Student: The surface this nanobody covers is a patch of helices and adjoining loops on a bacterial helix-turn-helix domain-containing protein.

The target sequence is MRPKKKSLGLVIVSLREHAKLSQELLAERAGVHRTYISQLERNLKSPTVETLTKIAFALGHKASRLLQLMEGDFDEL

The starting nanobody is QVQLVESGGGLVQAGGSLRLSCAASGSIFRNNNMGWYRQAPGKQRELVAAINTDGDTVYADSVKGRFTLSRDNAKNTVYLQMNSLKPEDTAVYYCNVLSVNDYWGQGTQVTVSS

Backbone model:
């Protein structure tokens, strides 16, 4: 069995780097400060659902996709 | 390259309404999240509203309850309905295709007089 749960920070880094966005550009598109993006990526802050949704939209996704990636899959129980 | 055309700006009295349109000329409109941003003189560009491909929306706190964003995928167009306008809403408004490109057009001027 492989644990598949991921932190929000890891999910954001992964999706942002896949989209080739800087932290600063992501912050602008999500309507948050760049420092906040950095803090989220380091798992130092927990966003509101509304803020998570803004970040997800800026990444080209829905909030539900980010949550799905965080929850992962358990193939063998 | 996605080509974006903003329209619908103008001069309006406080308390009035405007409807902005953003038409895309590219083939990727339907599959991408779209957003409206605004920039007042001397300020940084800020998010106003965004909409995903399913029609779910998010809004900046300053516009919640007053602005409504919708999309018409058949026309490759998003609409920003702006009600109860305030002088603080005065800005150039831009639309953008999120996460696909870094293109910012000329925008459309909205001026709200007191």
């Amino acid at each position: 069995m492989r644990p598949k749960k991921k932190s929000l920070g890891l999910v954001i880094v992964s999706l942002r780097e896949h989209a080739k966005l800087s932290q600063e550009l992501l912050a602008e598109r999500a309507g948050v400060h760049r420092t906040y993006i950095s803090q989220l990526e380091r798992n130092l802050k927990s966003p509101t659902v509304e803020t998570l949704t803004k970040i997800a939209f800026a990444l080209g996704h829905k909030a539900s996709r980010l949550l799905q990636l965080m929850e992962g899959d358990f193939d063998e129980l | 390259q996605v080509q974006l055309v903003e329209s619908g700006g103008g001069l309006v009295q406080a308390g009035g309404s405007l409807r902005l349109s953003c038409a895309a000329s590219g083939s990727i409109f339907r599959n991408n999240n779209m957003g409206w941003y605004r920039q007042a003189p001397g300020k940084q560009r800020e998010l106003v509203a965004a909409i995903n491909t399913d029609g779910d929306t998010v809004y900046a706190d300053s516009v919640k309850g007053r602005f409504t964003l919708s999309r018409d995928n058949a026309k490759n167009t998003v609409y920003l309905q702006m009600n109860s306008l305030k002088p603080e809403d005065t800005a150039v408004y831009y639309c953008n295709v999120l996460s696909v490109n870094d293109y910012w057009g000329q925008g459309t001027q909205v001026t709200v007089s007191s």

How do they meet?

Tutor: Every structure and change in binding here is computed, not measured. Numbering runs sequentially along each chain, without an antibody scheme. The binder's Ala50, Asn52 and Val58 in CDR2 and Leu98 in CDR3 gather around the target's Phe57. Binder Asp54 and Asp102 form salt bridges with target Lys62 and Arg29, respectively. The best design so far is our baseline, beginning with this one.

Student: What does I51V/N52L/S99D do?

Tutor: It is predicted to diminish binding sharply, leaving no reliable pose. The binder's Asn52 rests on target Phe57, while Ile51 and Ser99 only graze the target. Aspartate at 99 may sit poorly beside the target's nonpolar Ala58 and Leu59, but the three edits cannot be separated.

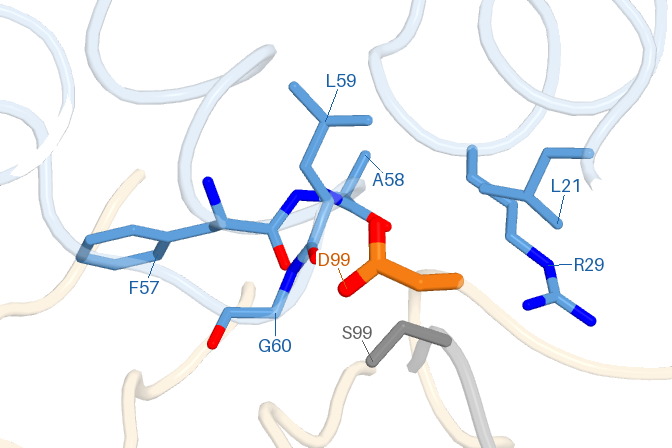
S99D laid onto the earlier pose near target Arg29, Ala58 and Leu59, with the old side chain gray, the new orange and target residues blue. Only one of the repeated predictions is pictured each time, with dashes for its possible hydrogen bonds; the text counts only contacts that most of the models share.

Student: And A50L/S99T?

Tutor: This pair is predicted to bind better and becomes the baseline. Binder Ala50 meets only the target's Phe57; leucine also reaches Lys54, plausibly filling space between the ring and the lysine's hydrocarbon stem. Thr99 just brushes target Arg29. The gain comes despite binder Val58 losing target Thr53 and binder Leu98 losing Phe57.

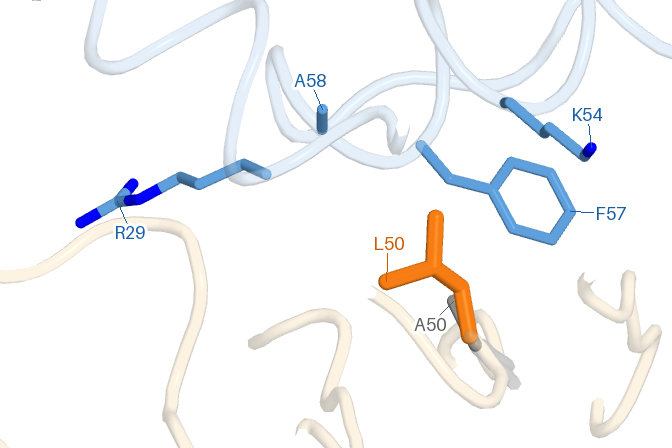
A50L with target Lys54 and Phe57.

Student: What about N52D/T53N/D56E, all in CDR2?

Tutor: Predicted binding is stronger, and all three carry forward. Binder Asp52 keeps asparagine's shape and its contact with target Phe57, while adding a salt bridge to target Lys62. That is the likeliest explanation, though unisolated: binder position 53 makes no lasting contact and 56 skims Phe57, both before and after.

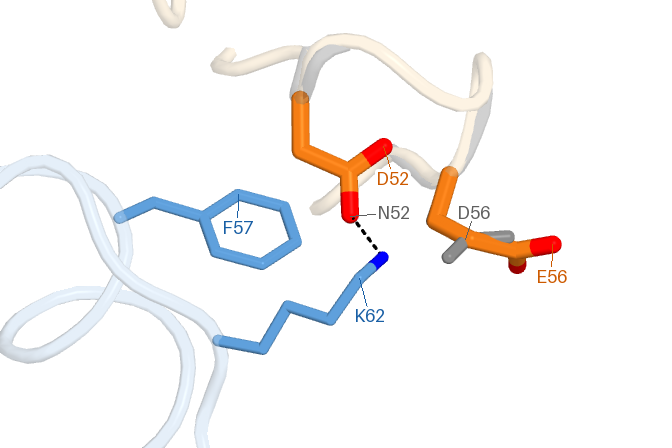
N52D and D56E with target Phe57 and Lys62.

Student: How does T57P/L98F fare?

Tutor: It is predicted to bind far worse, with no dependable placement. In the baseline, binder Leu98 lies against target Arg29 and hydrogen-bonds to it through the backbone. A rigid ring may crowd that spot, or proline may distort CDR2, where Thr57 hardly meets the target.

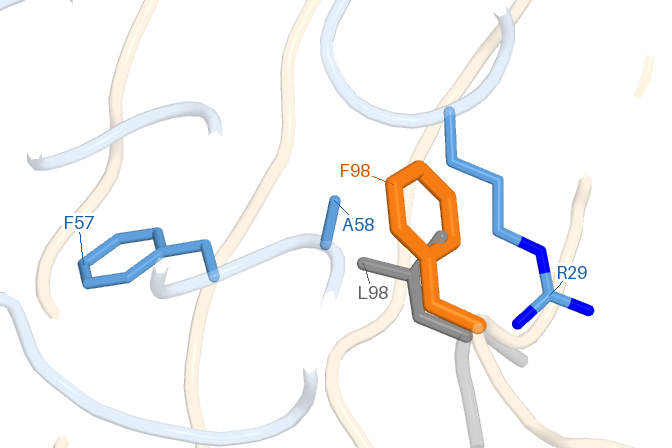
L98F laid onto the earlier pose near target Arg29, Phe57 and Ala58.

Student: What happens with L50S/D102E?

Tutor: Predicted binding is much weaker, and the pose becomes uncertain. Small, polar serine probably cannot replace binder Leu50 against target Lys54 and Phe57. Glutamate keeps the charge that binder Asp102 offers target Arg29, but changes its reach.

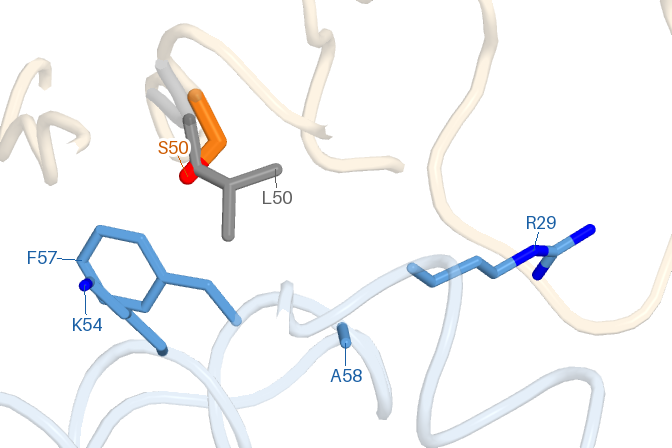
L50S laid onto the earlier pose near target Lys54 and Phe57.

Student: And D102E in the combination I51D/D102E?

Tutor: That too is predicted to diminish binding greatly, without a credible pose. Binder Ile51 scarcely contacts target Phe57, but this position usually faces the nanobody's core, where a charge could upset the fold. D102E appears in both setbacks, though never alone.

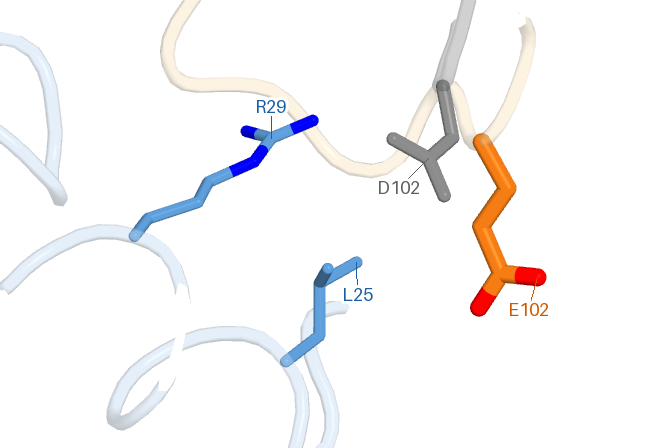
D102E laid onto the earlier pose near target Leu25 and Arg29.

Student: What comes of E56S/L98M/N101D?

Tutor: The variant is predicted to bind much worse and has no trustworthy pose. Of the binder residues replaced, Leu98 contacts target Arg29, Glu56 grazes target Phe57, and Asn101 has no steady partner. These contacts do not explain so large a drop.

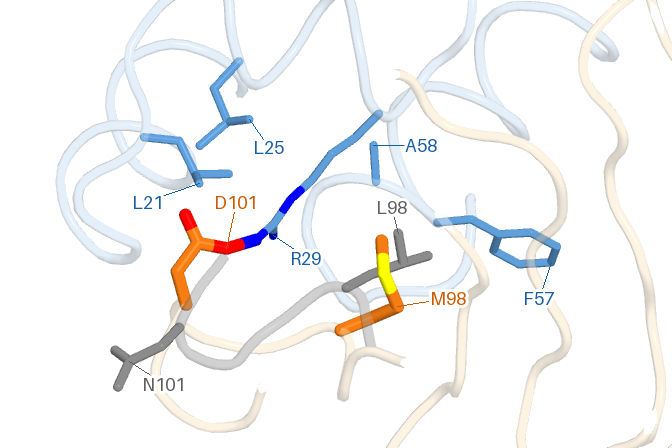
L98M and N101D with target Leu25, Arg29 and Ala58.

Student: How about N33A/D54Y?

Tutor: Predicted binding is far weaker, with the placement unresolved. Binder Asn33, in CDR1, hydrogen-bonds to the backbone of target Phe57 and His61 and nestles against Gly60. Alanine's side chain cannot make those bonds, and tyrosine cannot supply binder Asp54's salt bridge to target Lys62. Either loss could matter.

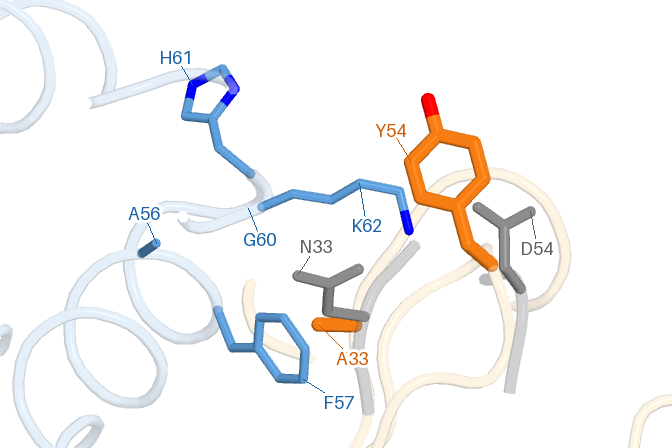
N33A and D54Y laid onto the earlier pose near target Phe57, His61 and Lys62.

Student: What does N33G/Y59L/D102L give?

Tutor: It is predicted to diminish binding severely; no convincing pose emerges. Glycine removes the binder's Asn33 side chain entirely, and leucine at 102 removes the charge facing target Arg29. Binder Tyr59 only skirts target Glu50 and Lys54, so its part is unclear.

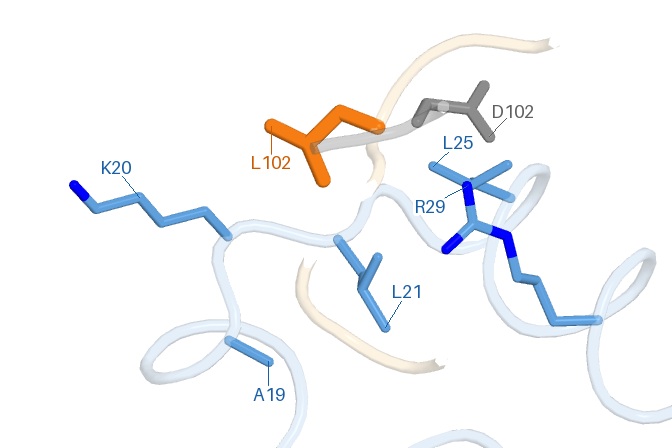
D102L with target Leu25 and Arg29.

Student: And L98M/D102N, in CDR3?

Tutor: This is predicted to boost binding, making it the new baseline. Binder Met98 lies against the target's Arg29 and Ala58, and the backbone hydrogen bond to Arg29 passes from binder position 98 to Thr99. Binder Asn102 gives up the salt bridge and rests on target Leu25, while binder Val100 gains target Ala19. The loop seems to settle into broader packing that outweighs the lost charge pair. So methionine can fit at 98, although neither edit earns the credit alone.

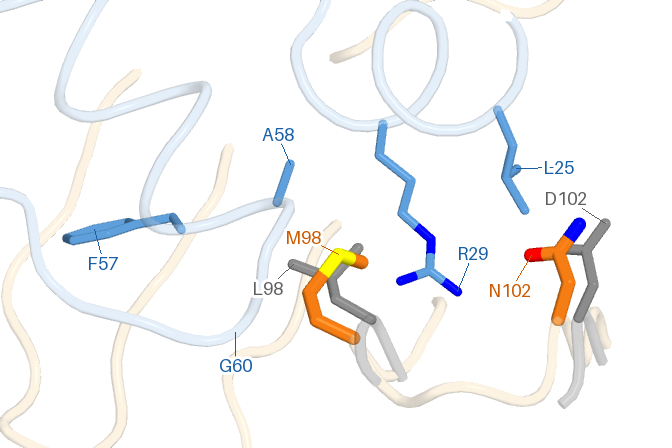
L98M and D102N with target Leu25, Arg29 and Ala58.

Student: What is the effect of D52S/N96R/V100I?

Tutor: It is predicted to bind far worse, and the pose shifts. Binder Ser52 touches target Phe57 and Lys62 but loses the salt bridge. Binder Arg96 presses on target Arg29, which Asn96 only brushed, bringing two positive charges together. Ile100 retains the contact with target Ala19, so the charge changes look the likelier causes.

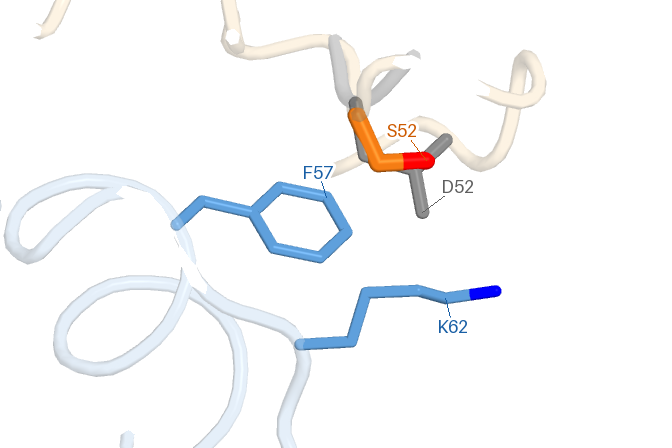
D52S with target Phe57 and Lys62.

Student: And N33P/D52W?

Tutor: Predicted binding is much weaker, with no pose to rely on. Proline lacks the amide that binder Asn33 presents to the target backbone. Tryptophan removes binder Asp52's charge beside target Lys62 and may be too bulky next to Phe57.

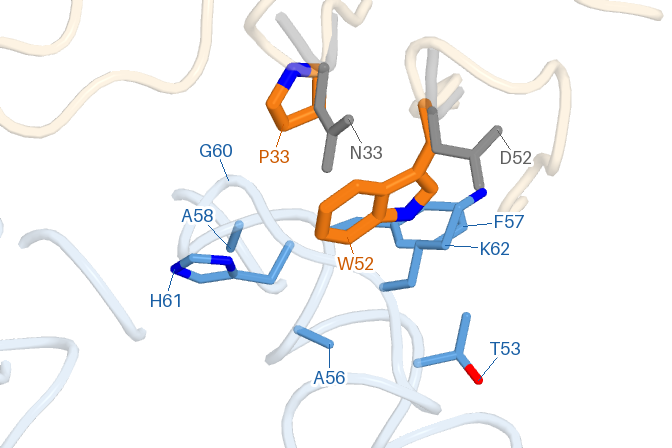
D52W and N33P laid onto the earlier pose near target Phe57, Gly60 and Lys62.

Student: Where does T57E/N96S lead?

Tutor: It is predicted to bind worse. Binder position 57 skims target Phe57 with either side chain, and Ser96 loses asparagine's faint contact with target Arg29. Binder Leu47 even gains target Ala30, so the contacts offer little explanation.

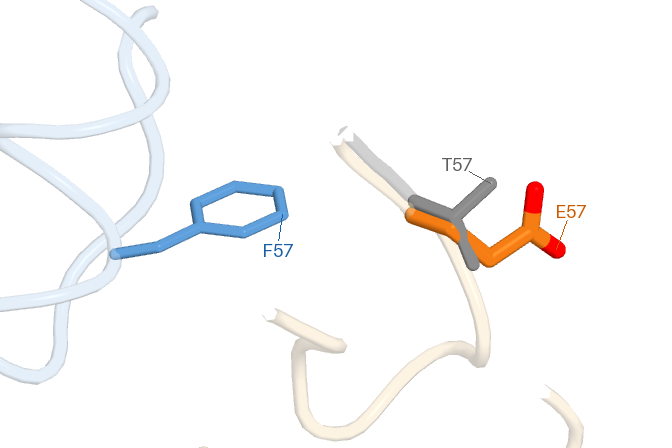
T57E with target Phe57.

Student: What about L50A/N101D?

Tutor: Predicted binding is weaker. Back at alanine, binder position 50 loses target Lys54 and hardly reaches Phe57, supporting the idea that leucine fills useful space. However, Asp101 also loses asparagine's light touch on target Arg29, and binder Met98 comes away from Arg29 and Ala58, so CDR3 may share the cost.

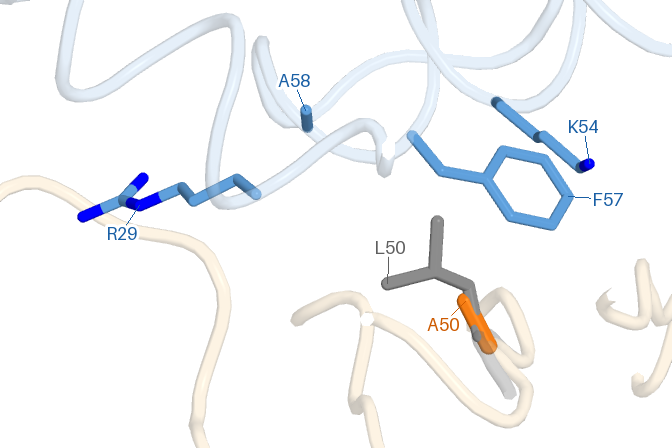
L50A with target Lys54 and Phe57.

Student: How does N33S/L50F do?

Tutor: It is predicted to diminish binding steeply, leaving the pose in doubt. Serine can hydrogen-bond, but may be too short to span the target's Phe57 and His61 backbone as binder Asn33 does. Phenylalanine may overfill the space occupied by binder Leu50.

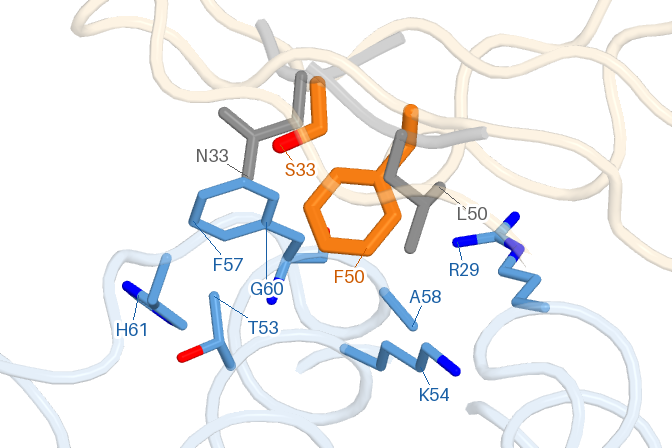
L50F and N33S laid onto the earlier pose near target Lys54, Phe57 and His61.

Student: And E56F/V58L/M98D?

Tutor: This is predicted to bind much worse, with no settled placement. Binder Val58 fits against the target's Thr53, Lys54 and Phe57, where leucine might crowd, and Glu56 is peripheral. Aspartate at binder 98 might attract target Arg29, but would poorly replace methionine's nonpolar contact with Ala58.

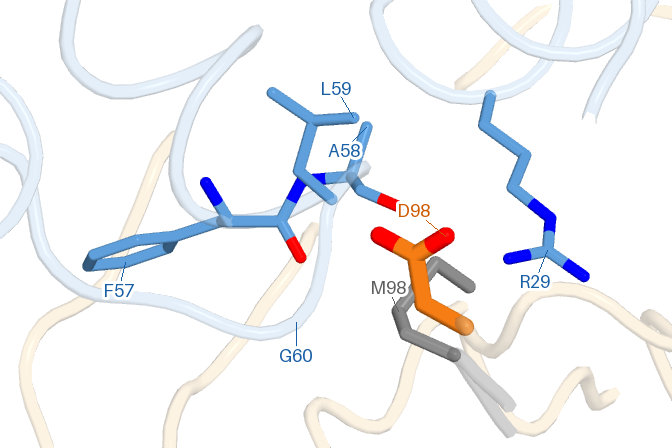
M98D laid onto the earlier pose near target Arg29 and Ala58.

Student: What happens with L50F/E56D/N102R?

Tutor: Predicted binding is far weaker, and no reliable pose is found. Phenylalanine at binder 50 may again be too large, while arginine replacing Asn102, which rests on target Leu25, could repel nearby Arg29. E56D merely restores the starting residue at a marginal contact.

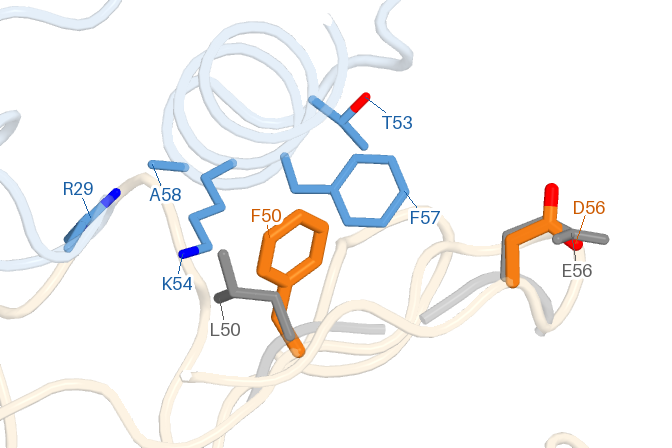
L50F and E56D laid onto the earlier pose near target Lys54 and Phe57.

Student: And D54Y/V100T?

Tutor: The pair is predicted to diminish binding greatly, with the pose uncertain. Tyrosine again removes binder Asp54's salt bridge to target Lys62. Threonine resembles binder Val100 in shape but brings a hydroxyl to a nonpolar contact with target Ala19. Either may contribute.

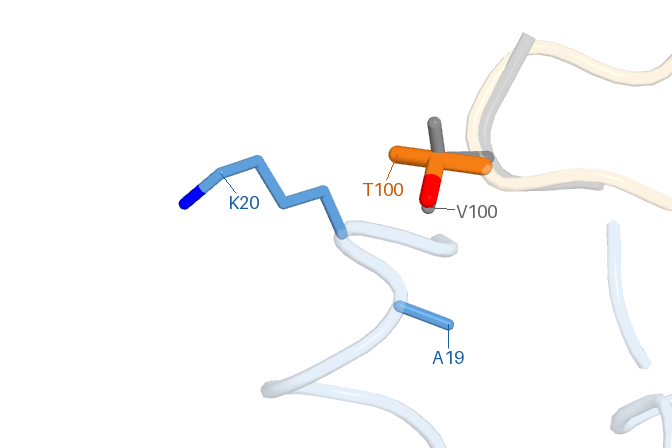
V100T laid onto the earlier pose near target Ala19 and Lys20.

Student: Which design comes out best overall?

Tutor: The one carrying A50L/N52D/T53N/D56E/L98M/S99T/D102N. It is predicted to bind far better than the start, and its modelled interface is confident.

Its sequence is QVQLVESGGGLVQAGGSLRLSCAASGSIFRNNNMGWYRQAPGKQRELVALIDNDGETVYADSVKGRFTLSRDNAKNTVYLQMNSLKPEDTAVYYCNVMTVNNYWGQGTQVTVSS

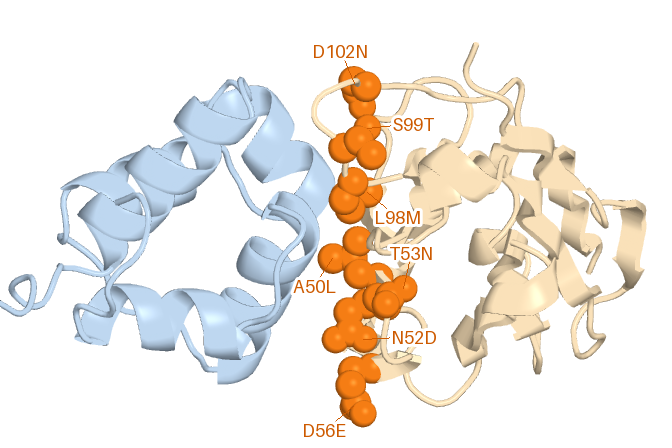
The whole final complex, with the target pale blue, the binder pale orange and side chains that differ from the start as orange spheres.

Student: So what does this target want from a binder?

Tutor: The predictions favor medium-sized nonpolar side chains against the target's Lys54 and Phe57, supplied by binder Leu50 and Val58. They favor negative charge at binder 52 and 54, facing target Lys62, and asparagine at 33 to hydrogen-bond with the target backbone. In CDR3 they favor close packing over the original salt bridge: binder Met98 on target Arg29 and Ala58, Val100 on Ala19 and Asn102 on Leu25, with Thr99's backbone bonding to Arg29.

The binder's framework contributes too, though no trial tests it: Tyr37 hydrogen-bonds to the backbone of target Arg29, and Arg45 and Lys64 pair with target Glu28 and Glu50, respectively.

Since edits always come in groups, the warnings are inferences. The predictions argue against replacing binder Asn33, neutralizing Asp52 or Asp54, putting very small or aromatic side chains at binder 50, and bringing positive charge near the target's Arg29.